# Minibinder design against a DUF3168 domain-containing protein

Target, a DUF3168 domain-containing protein (possibly one domain of it): MATKLSERRSALDALLRSIVKQRCGSENVYYQPPANLRMKYPCICYKLEKIRSPKADDRVYRQTFHYSVTVIDTKPDSEMTAAMGLLAKASHDRHFISDNLYHDVFSVWY

Starting minibinder, 81 residues: DHYAERVARAAGESEENRRRFVDIMRLIRVAKRIARSGGSDEDSISMIKDGLRLILILISELLRNGASKLVLRAIVNAILN

The two are predicted to dock like this:
Amino acid sequence: MATKLSERRSALDALLRSIVKQRCGSENVYYQPPANLRMKYPCICYKLEKIRSPKADDRVYRQTFHYSVTVIDTKPDSEMTAAMGLLAKASHDRHFISDNLYHDVFSVWY
Amino acid sequence: DHYAERVARAAGESEENRRRFVDIMRLIRVAKRIARSGGSDEDSISMIKDGLRLILILISELLRNGASKLVLRAIVNAILN
């Protein structure tokens, strides 16, 4: 039996893999990778930041899952970043350079 | 995706168009799964809409790159059935 959390993550994972595959030709997508994993670039990595579960009458009526999604590219003008910006539920938070890789962080709510 | 890859190969699609087609078919399946699991809440609808945005972009790219009628018909059938 799939939980709502696992369904939302699976669907988001598919969206992100589509973006990486179409813009870079690979499927380098990593969910909450451990710090020692040697990731392949370009890629997208993401993690769950927050679950909002407003309640009424001691019952959960809605859950919203907030993910932090980081696009990491060797190119300064990443096509993945442009594609992320087209998603209605994604908001660009910041851009930075680390180890000669270009990072763009998005907040995503589903 | 095995079926989608065979269809694209039989149609003689370029490698890029095969990737686009396989990706479209996967995204359609995801959208349908969310809808069938009772995804009438606002968050599920938003995920479906973002999936549809990506699907439409990919279809536009298929059309610009000369995708065959076989591939396009398969996409329509997947949406409708």

The site on the target combines a helical face, running from K4 to R23, with neighbouring residues that include R62, T64, L86 to K89, and Y110. Its middle is largely nonpolar, with several lysines and arginines around it. The binder meets it with helix 2, helix 3 and the loop between them.

All structures and binding outcomes here come from computation rather than experiment. Each step makes one or more swaps in the incumbent, the best binder so far, and is compared with it.

Step 1. If D50V is introduced, the predicted verdict is a large impairment of binding. Binder D50, in helix 3, rests against target L87, A88 and Y110, and hydrogen-bonds to Y110 and the backbone of A88 and K89. A valine side chain cannot make those bonds, which may be why the variant cannot be placed reliably on the target. D50 stays.

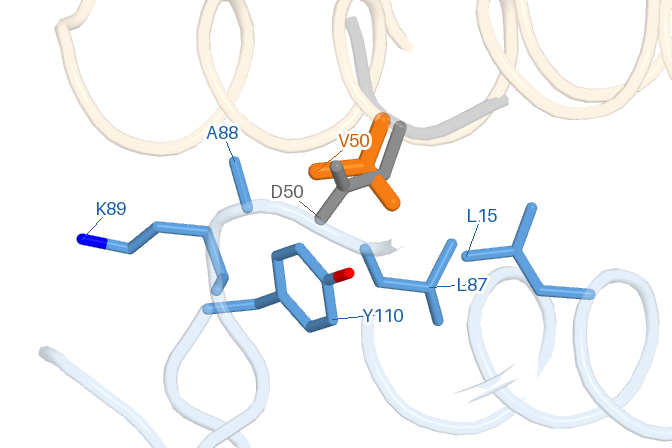
D50V laid onto the earlier design's pose, with the old side chain in gray, the new one in orange, and target L87, A88, K89 and Y110 in blue. Each close-up shows one of several predicted models, with close polar atoms joined by dashes; only those that persist from model to model count as bonds in the text.

Step 2. With R26Y, the binder is expected to bind more tightly. Binder R26, in helix 2, forms a salt bridge with target E27 but also lies near the positive charge of target K21. Tyrosine gives up both interactions and settles against target A14, which binder V30 now reaches too. The added nonpolar contact plausibly helps, perhaps along with relief of the repulsion. This variant becomes the incumbent.

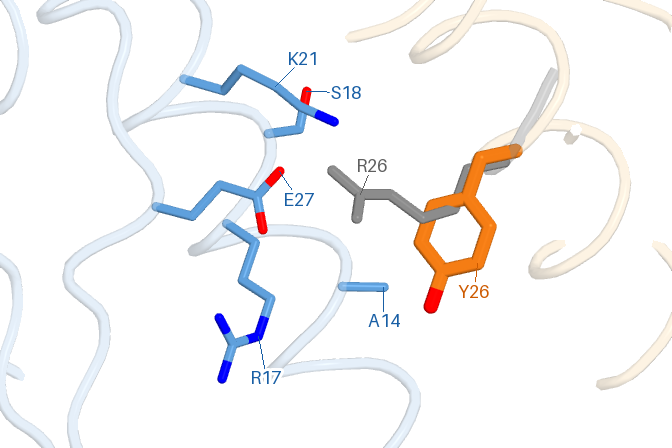
R26Y with target A14, K21 and E27.

Step 3. The Y26R/I57V variant is predicted to show stronger binding than the incumbent. The restored arginine is again near target K21, and the binder's new contacts with target A14 go, as do those of binder L54 with target I19 and L87. The variant differs from the start only by I57V, so that swap accounts for the gain over the start. The contacts do not say why, since either side chain at binder position 57 only grazes target R23 and L86. The new incumbent carries R26 and V57.

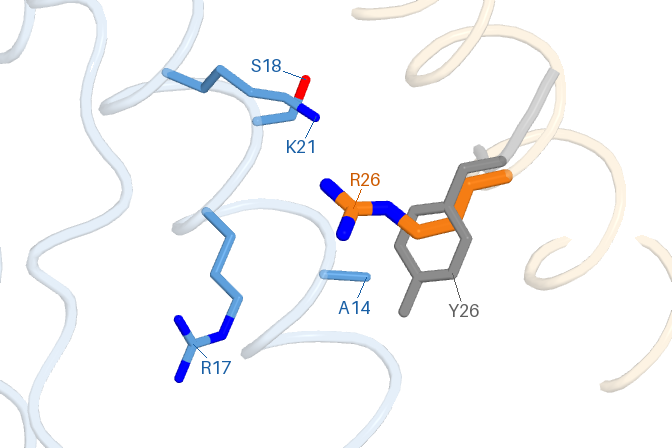
Y26R with target A14, R17, S18 and K21.

Step 4. If R26E is introduced, the computed verdict is impaired binding. An acid might seem a good match for target K21, but the glutamate finds no lasting partner. Binder R19 also loses its contacts with target K21 and Q22, which may outweigh the packing gained by binder L27 and L54. Removing the positive charge at this position is apparently not enough to help, and R26 stays.

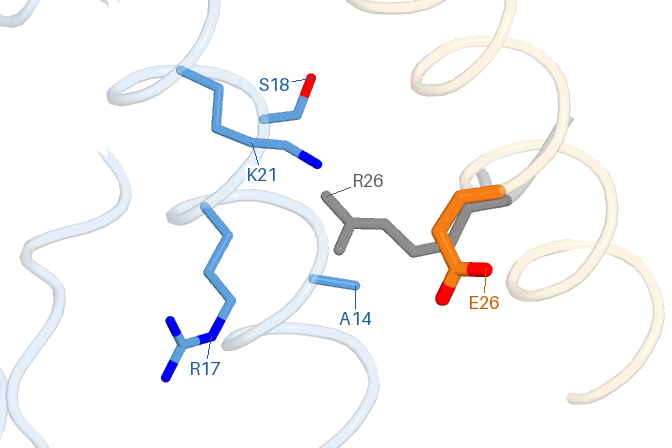
R26E with target A14, R17, S18 and K21.

Step 5. With S37R, the binder is expected to bind about as tightly as before. Binder S37, in helix 2, only brushes target E7, whereas the longer arginine forms a salt bridge with it. Binder L54 also regains target I19, and binder R26 is no longer close to target K21. The new ion pair may earn little more than it costs to draw both charges out of water. The swap is not kept.

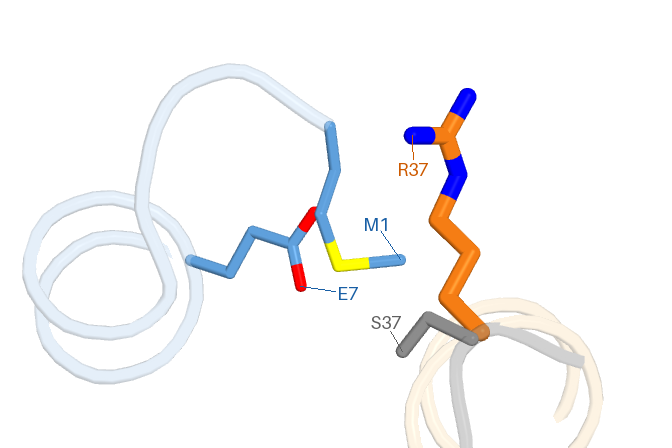
S37R with target M1 and E7.

Step 6. The E42D/D43E variant is predicted to bind more weakly than the incumbent. Both original acids, early in binder helix 3, form salt bridges with target R62. The shortened D42 hardly reaches it, while the lengthened E43 keeps its bonds to target R62 and T64 but packs against target R8 in place of T64. Hydrogen bonds from binder D23 to target S18 and from binder S44 to target R8 also disappear. This step alone cannot divide the blame, and neither swap is kept.

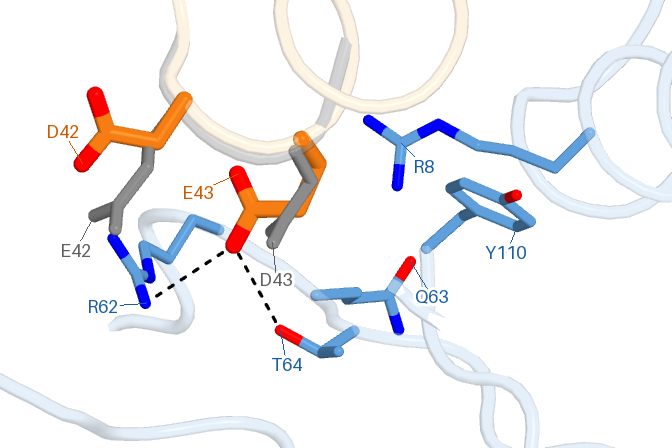
E42D/D43E with target R8, R62, T64 and Y110.

Step 7. If E61D is introduced, modelled binding suffers a large impairment. Binder E61, in helix 3, makes a salt bridge with target R23. Aspartate has the same charge but is one methylene shorter, and it holds no stable contact with the target. Contacts also shift along binder helix 2, but the simplest reading is that the acid needs glutamate's reach. E61 stays.

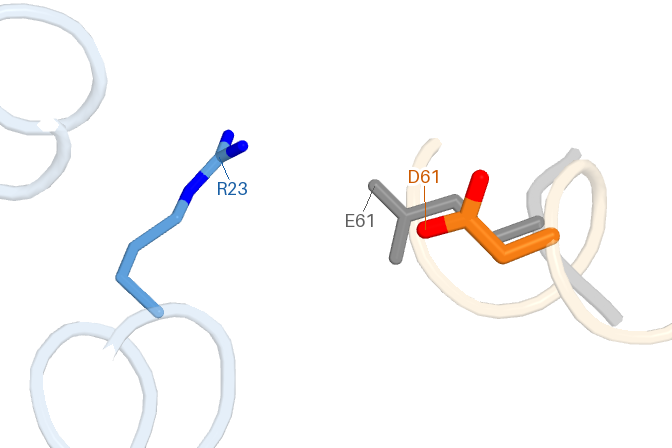
E61D with target R23.

Step 8. With D43E alone, the binder is expected to bind less tightly. Glutamate preserves the salt bridge to target R62, the hydrogen bond to target T64 and the contact with target Y110, while its other packing moves from target T64 to R8. The shorter aspartate may simply make these bonds with less strain. This swap could be enough to explain step 6, though that does not show E42D to be harmless. D43 stays.

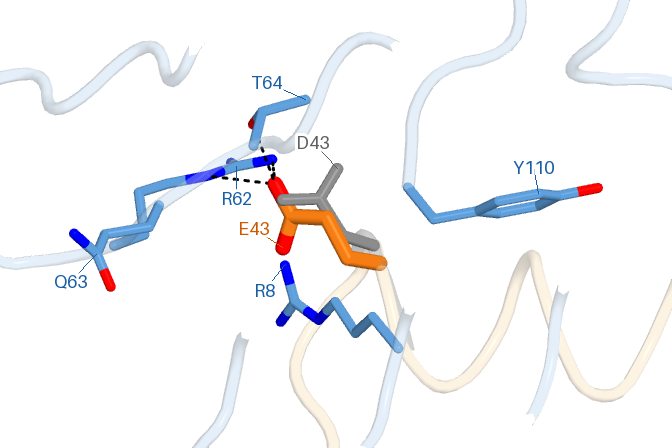
D43E with target R8, R62, T64 and Y110.

Step 9. The L54Y variant is predicted to show much stronger binding than the incumbent. Binder L54, in helix 3, lies against only target L15 in the incumbent. Tyrosine spreads across target L15, S18 and I19 and adds a hydrogen bond to the backbone of S18. The gain probably comes from a broad ring that covers more of the target helix while giving its polar tip a partner. This variant becomes the incumbent.

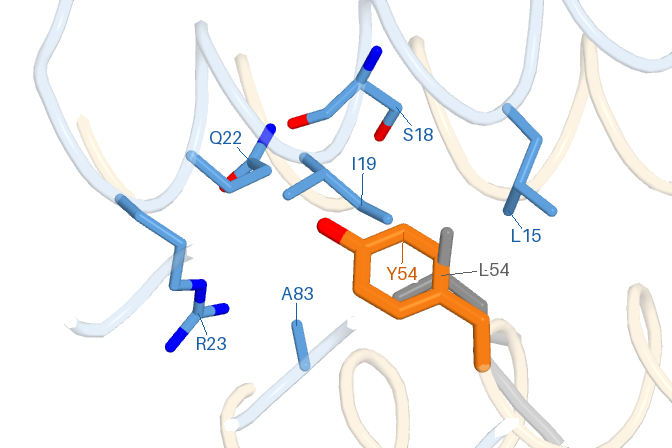
L54Y with target L15, S18, I19 and Q22.

Step 10. If Y54H/E61D is introduced, the predicted verdict is a large loss of binding. Histidine still covers target L15, S18 and I19 and also touches Q22, but a different hydrogen bond to S18 replaces the one to its backbone. Binder D61 trades the salt bridge with target R23 for a hydrogen bond to target Q22, while binder R19 and D23 lose theirs to that residue. E61D is already very costly alone, so the effect of histidine is unresolved. Both swaps are dropped.

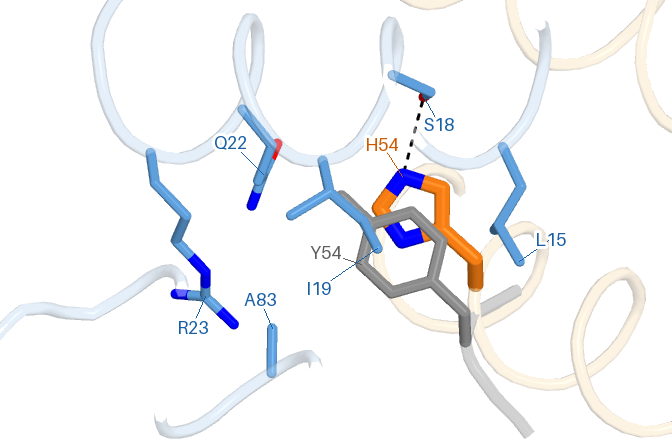
Y54H with target L15, S18, I19 and Q22.

Step 11. With R53Y/Y54I, the binder is expected to bind far less tightly. Binder R53, in helix 3, only skims target L86 and A88, and tyrosine there makes fuller contact with L86. Binder I54 keeps target L15 and I19 but loses both the packing and the hydrogen bond at target S18. The salt bridge from binder E61 to target R23 also breaks, along with the bonds from binder R19 and D23 to target Q22. These losses plausibly explain the result, but neither swap can be singled out, and neither is kept.

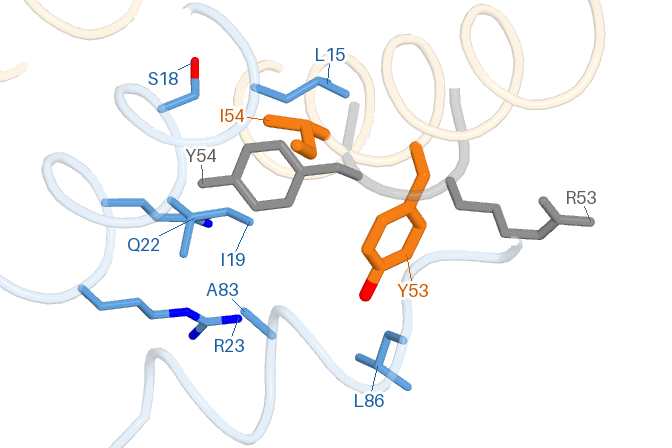
R53Y/Y54I with target L15, S18, I19 and L86.

Step 12. The D23E/L27E variant is computed to bind much more weakly than the incumbent. In helix 2, binder D23 hydrogen-bonds to target S18 and Q22 and pairs with target K21, while binder L27 sits against target A14. The variant has no dependable bound arrangement, so its contacts are unknown. Lengthening the aspartate could upset its polar network, and replacing leucine could force a charge against a nonpolar surface. Either or both may be responsible, and the incumbent stands.

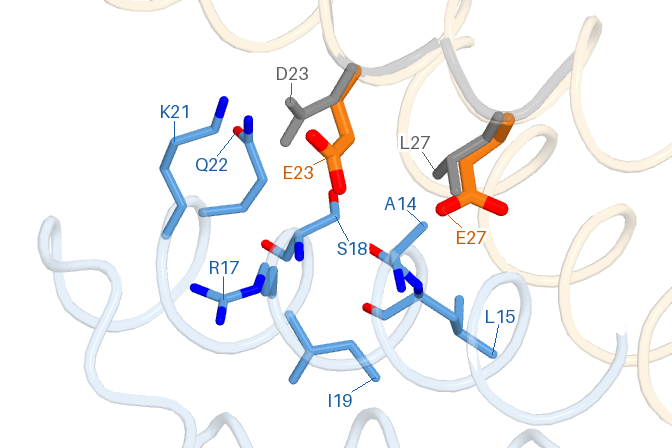
D23E/L27E laid onto the earlier design's pose, with target A14, S18, K21 and Q22.

Step 13. If R20T is introduced, the computed verdict for binding is a large impairment. Binder R20, in helix 2, has only a glancing contact with target Q22, and threonine forms a hydrogen bond to it. However, the backbone of binder R19 loses its own bond to target Q22, and binder Y54 loses its bond to the target S18 backbone. The swap may subtly change how the binder sits, though these contacts only partly explain so large a drop. R20 stays.

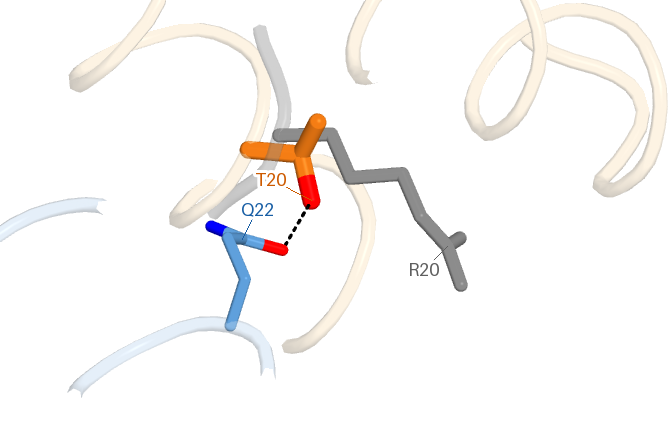
R20T with target Q22.

Step 14. With D50G, the binder is expected to bind far less tightly. Glycine scarcely meets target L87 and A88 and makes none of aspartate's hydrogen bonds. Binder D43 also loses target Y110, and binder M47 loses target L12, despite new contacts elsewhere. Glycine may loosen helix 3 as well, but the similar result with valine points to the missing carboxylate as the shared cause. D50 stays.

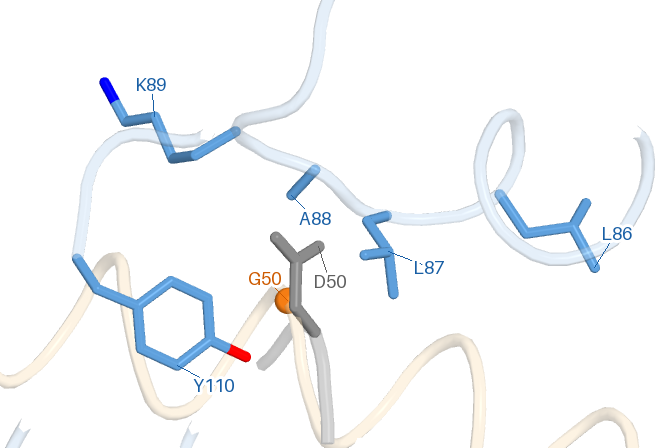
D50G with target L87, A88, K89 and Y110.

Step 15. The I34L variant is predicted to show much weaker binding than the incumbent. Binder I34, in helix 2, rests on the small target residue A11, and with leucine there the binder finds no convincing position on the target. The two side chains share size and nonpolar character but branch at different carbons. A close requirement for shape is therefore possible, although there are no new contacts to check it against. I34 stays.

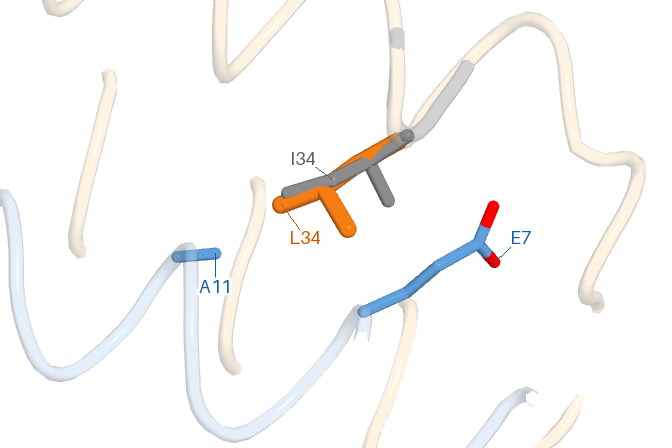
I34L laid onto the earlier design's pose, with target E7 and A11.

Step 16. If S46E is introduced, the predicted verdict is essentially no change in binding. Binder S46, in helix 3, lies against target K89. Glutamate does the same without forming a salt bridge, which may be why the complementary charge brings no clear benefit. Binder Y54 gains a further hydrogen bond to target S18, but the swap is not kept.

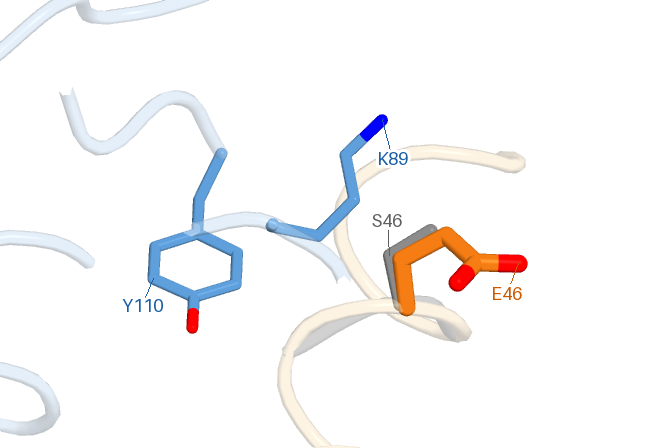
S46E with target K89 and Y110.

The best design overall is the incumbent from step 9, which differs from the start by L54Y/I57V. It is predicted to bind much more strongly than the starting design, and its interface is modelled with confidence.

Final sequence: DHYAERVARAAGESEENRRRFVDIMRLIRVAKRIARSGGSDEDSISMIKDGLRYILVLISELLRNGASKLVLRAIVNAILN

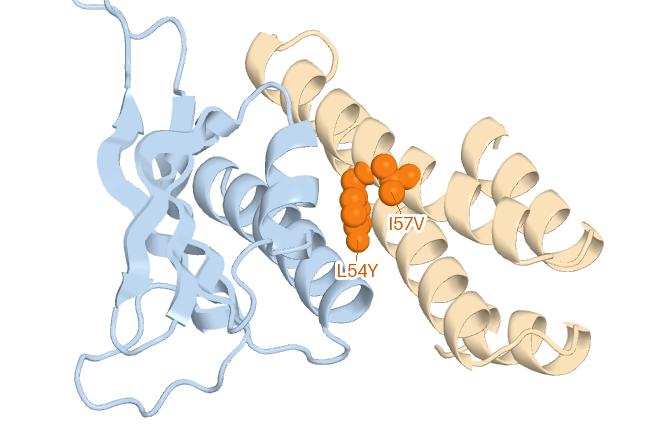
The whole final complex, with the target in pale blue, the binder in pale orange, and the L54Y/I57V side chains as orange spheres.

Against this target, the predictions favor a binder with closely fitted packing in the middle and acids of suitable length around it. Binder L27, V30, I34 and M47 cover the patch formed by target A11, L12 and A14. Tyrosine at binder position 54 extends that cover over target L15, S18 and I19 and adds a hydrogen bond. Valine is preferred to isoleucine at binder position 57 for reasons the contacts do not reveal. Tyrosine at binder position 26 helps the starting design but is untested alongside the final swaps.

Among the binder's acids, the predictions favor aspartate at 50 for target Y110 and the A88 and K89 backbone, aspartate at 43 for target R62 and T64, and glutamate at 61 to reach target R23. Binder D23, D41 and E42 supply further salt bridges, though none is tested alone.

The predictions argue against removing the binder's carboxylate at 50, changing acid length at 43 or 61, and making I34L, R20T or R26E. They also disfavor D23E/L27E and R53Y/Y54I as pairs. Extra charges at binder positions 37 and 46 are tolerated without clear gain, which suggests that reach and shape matter more here than simply adding opposite charge.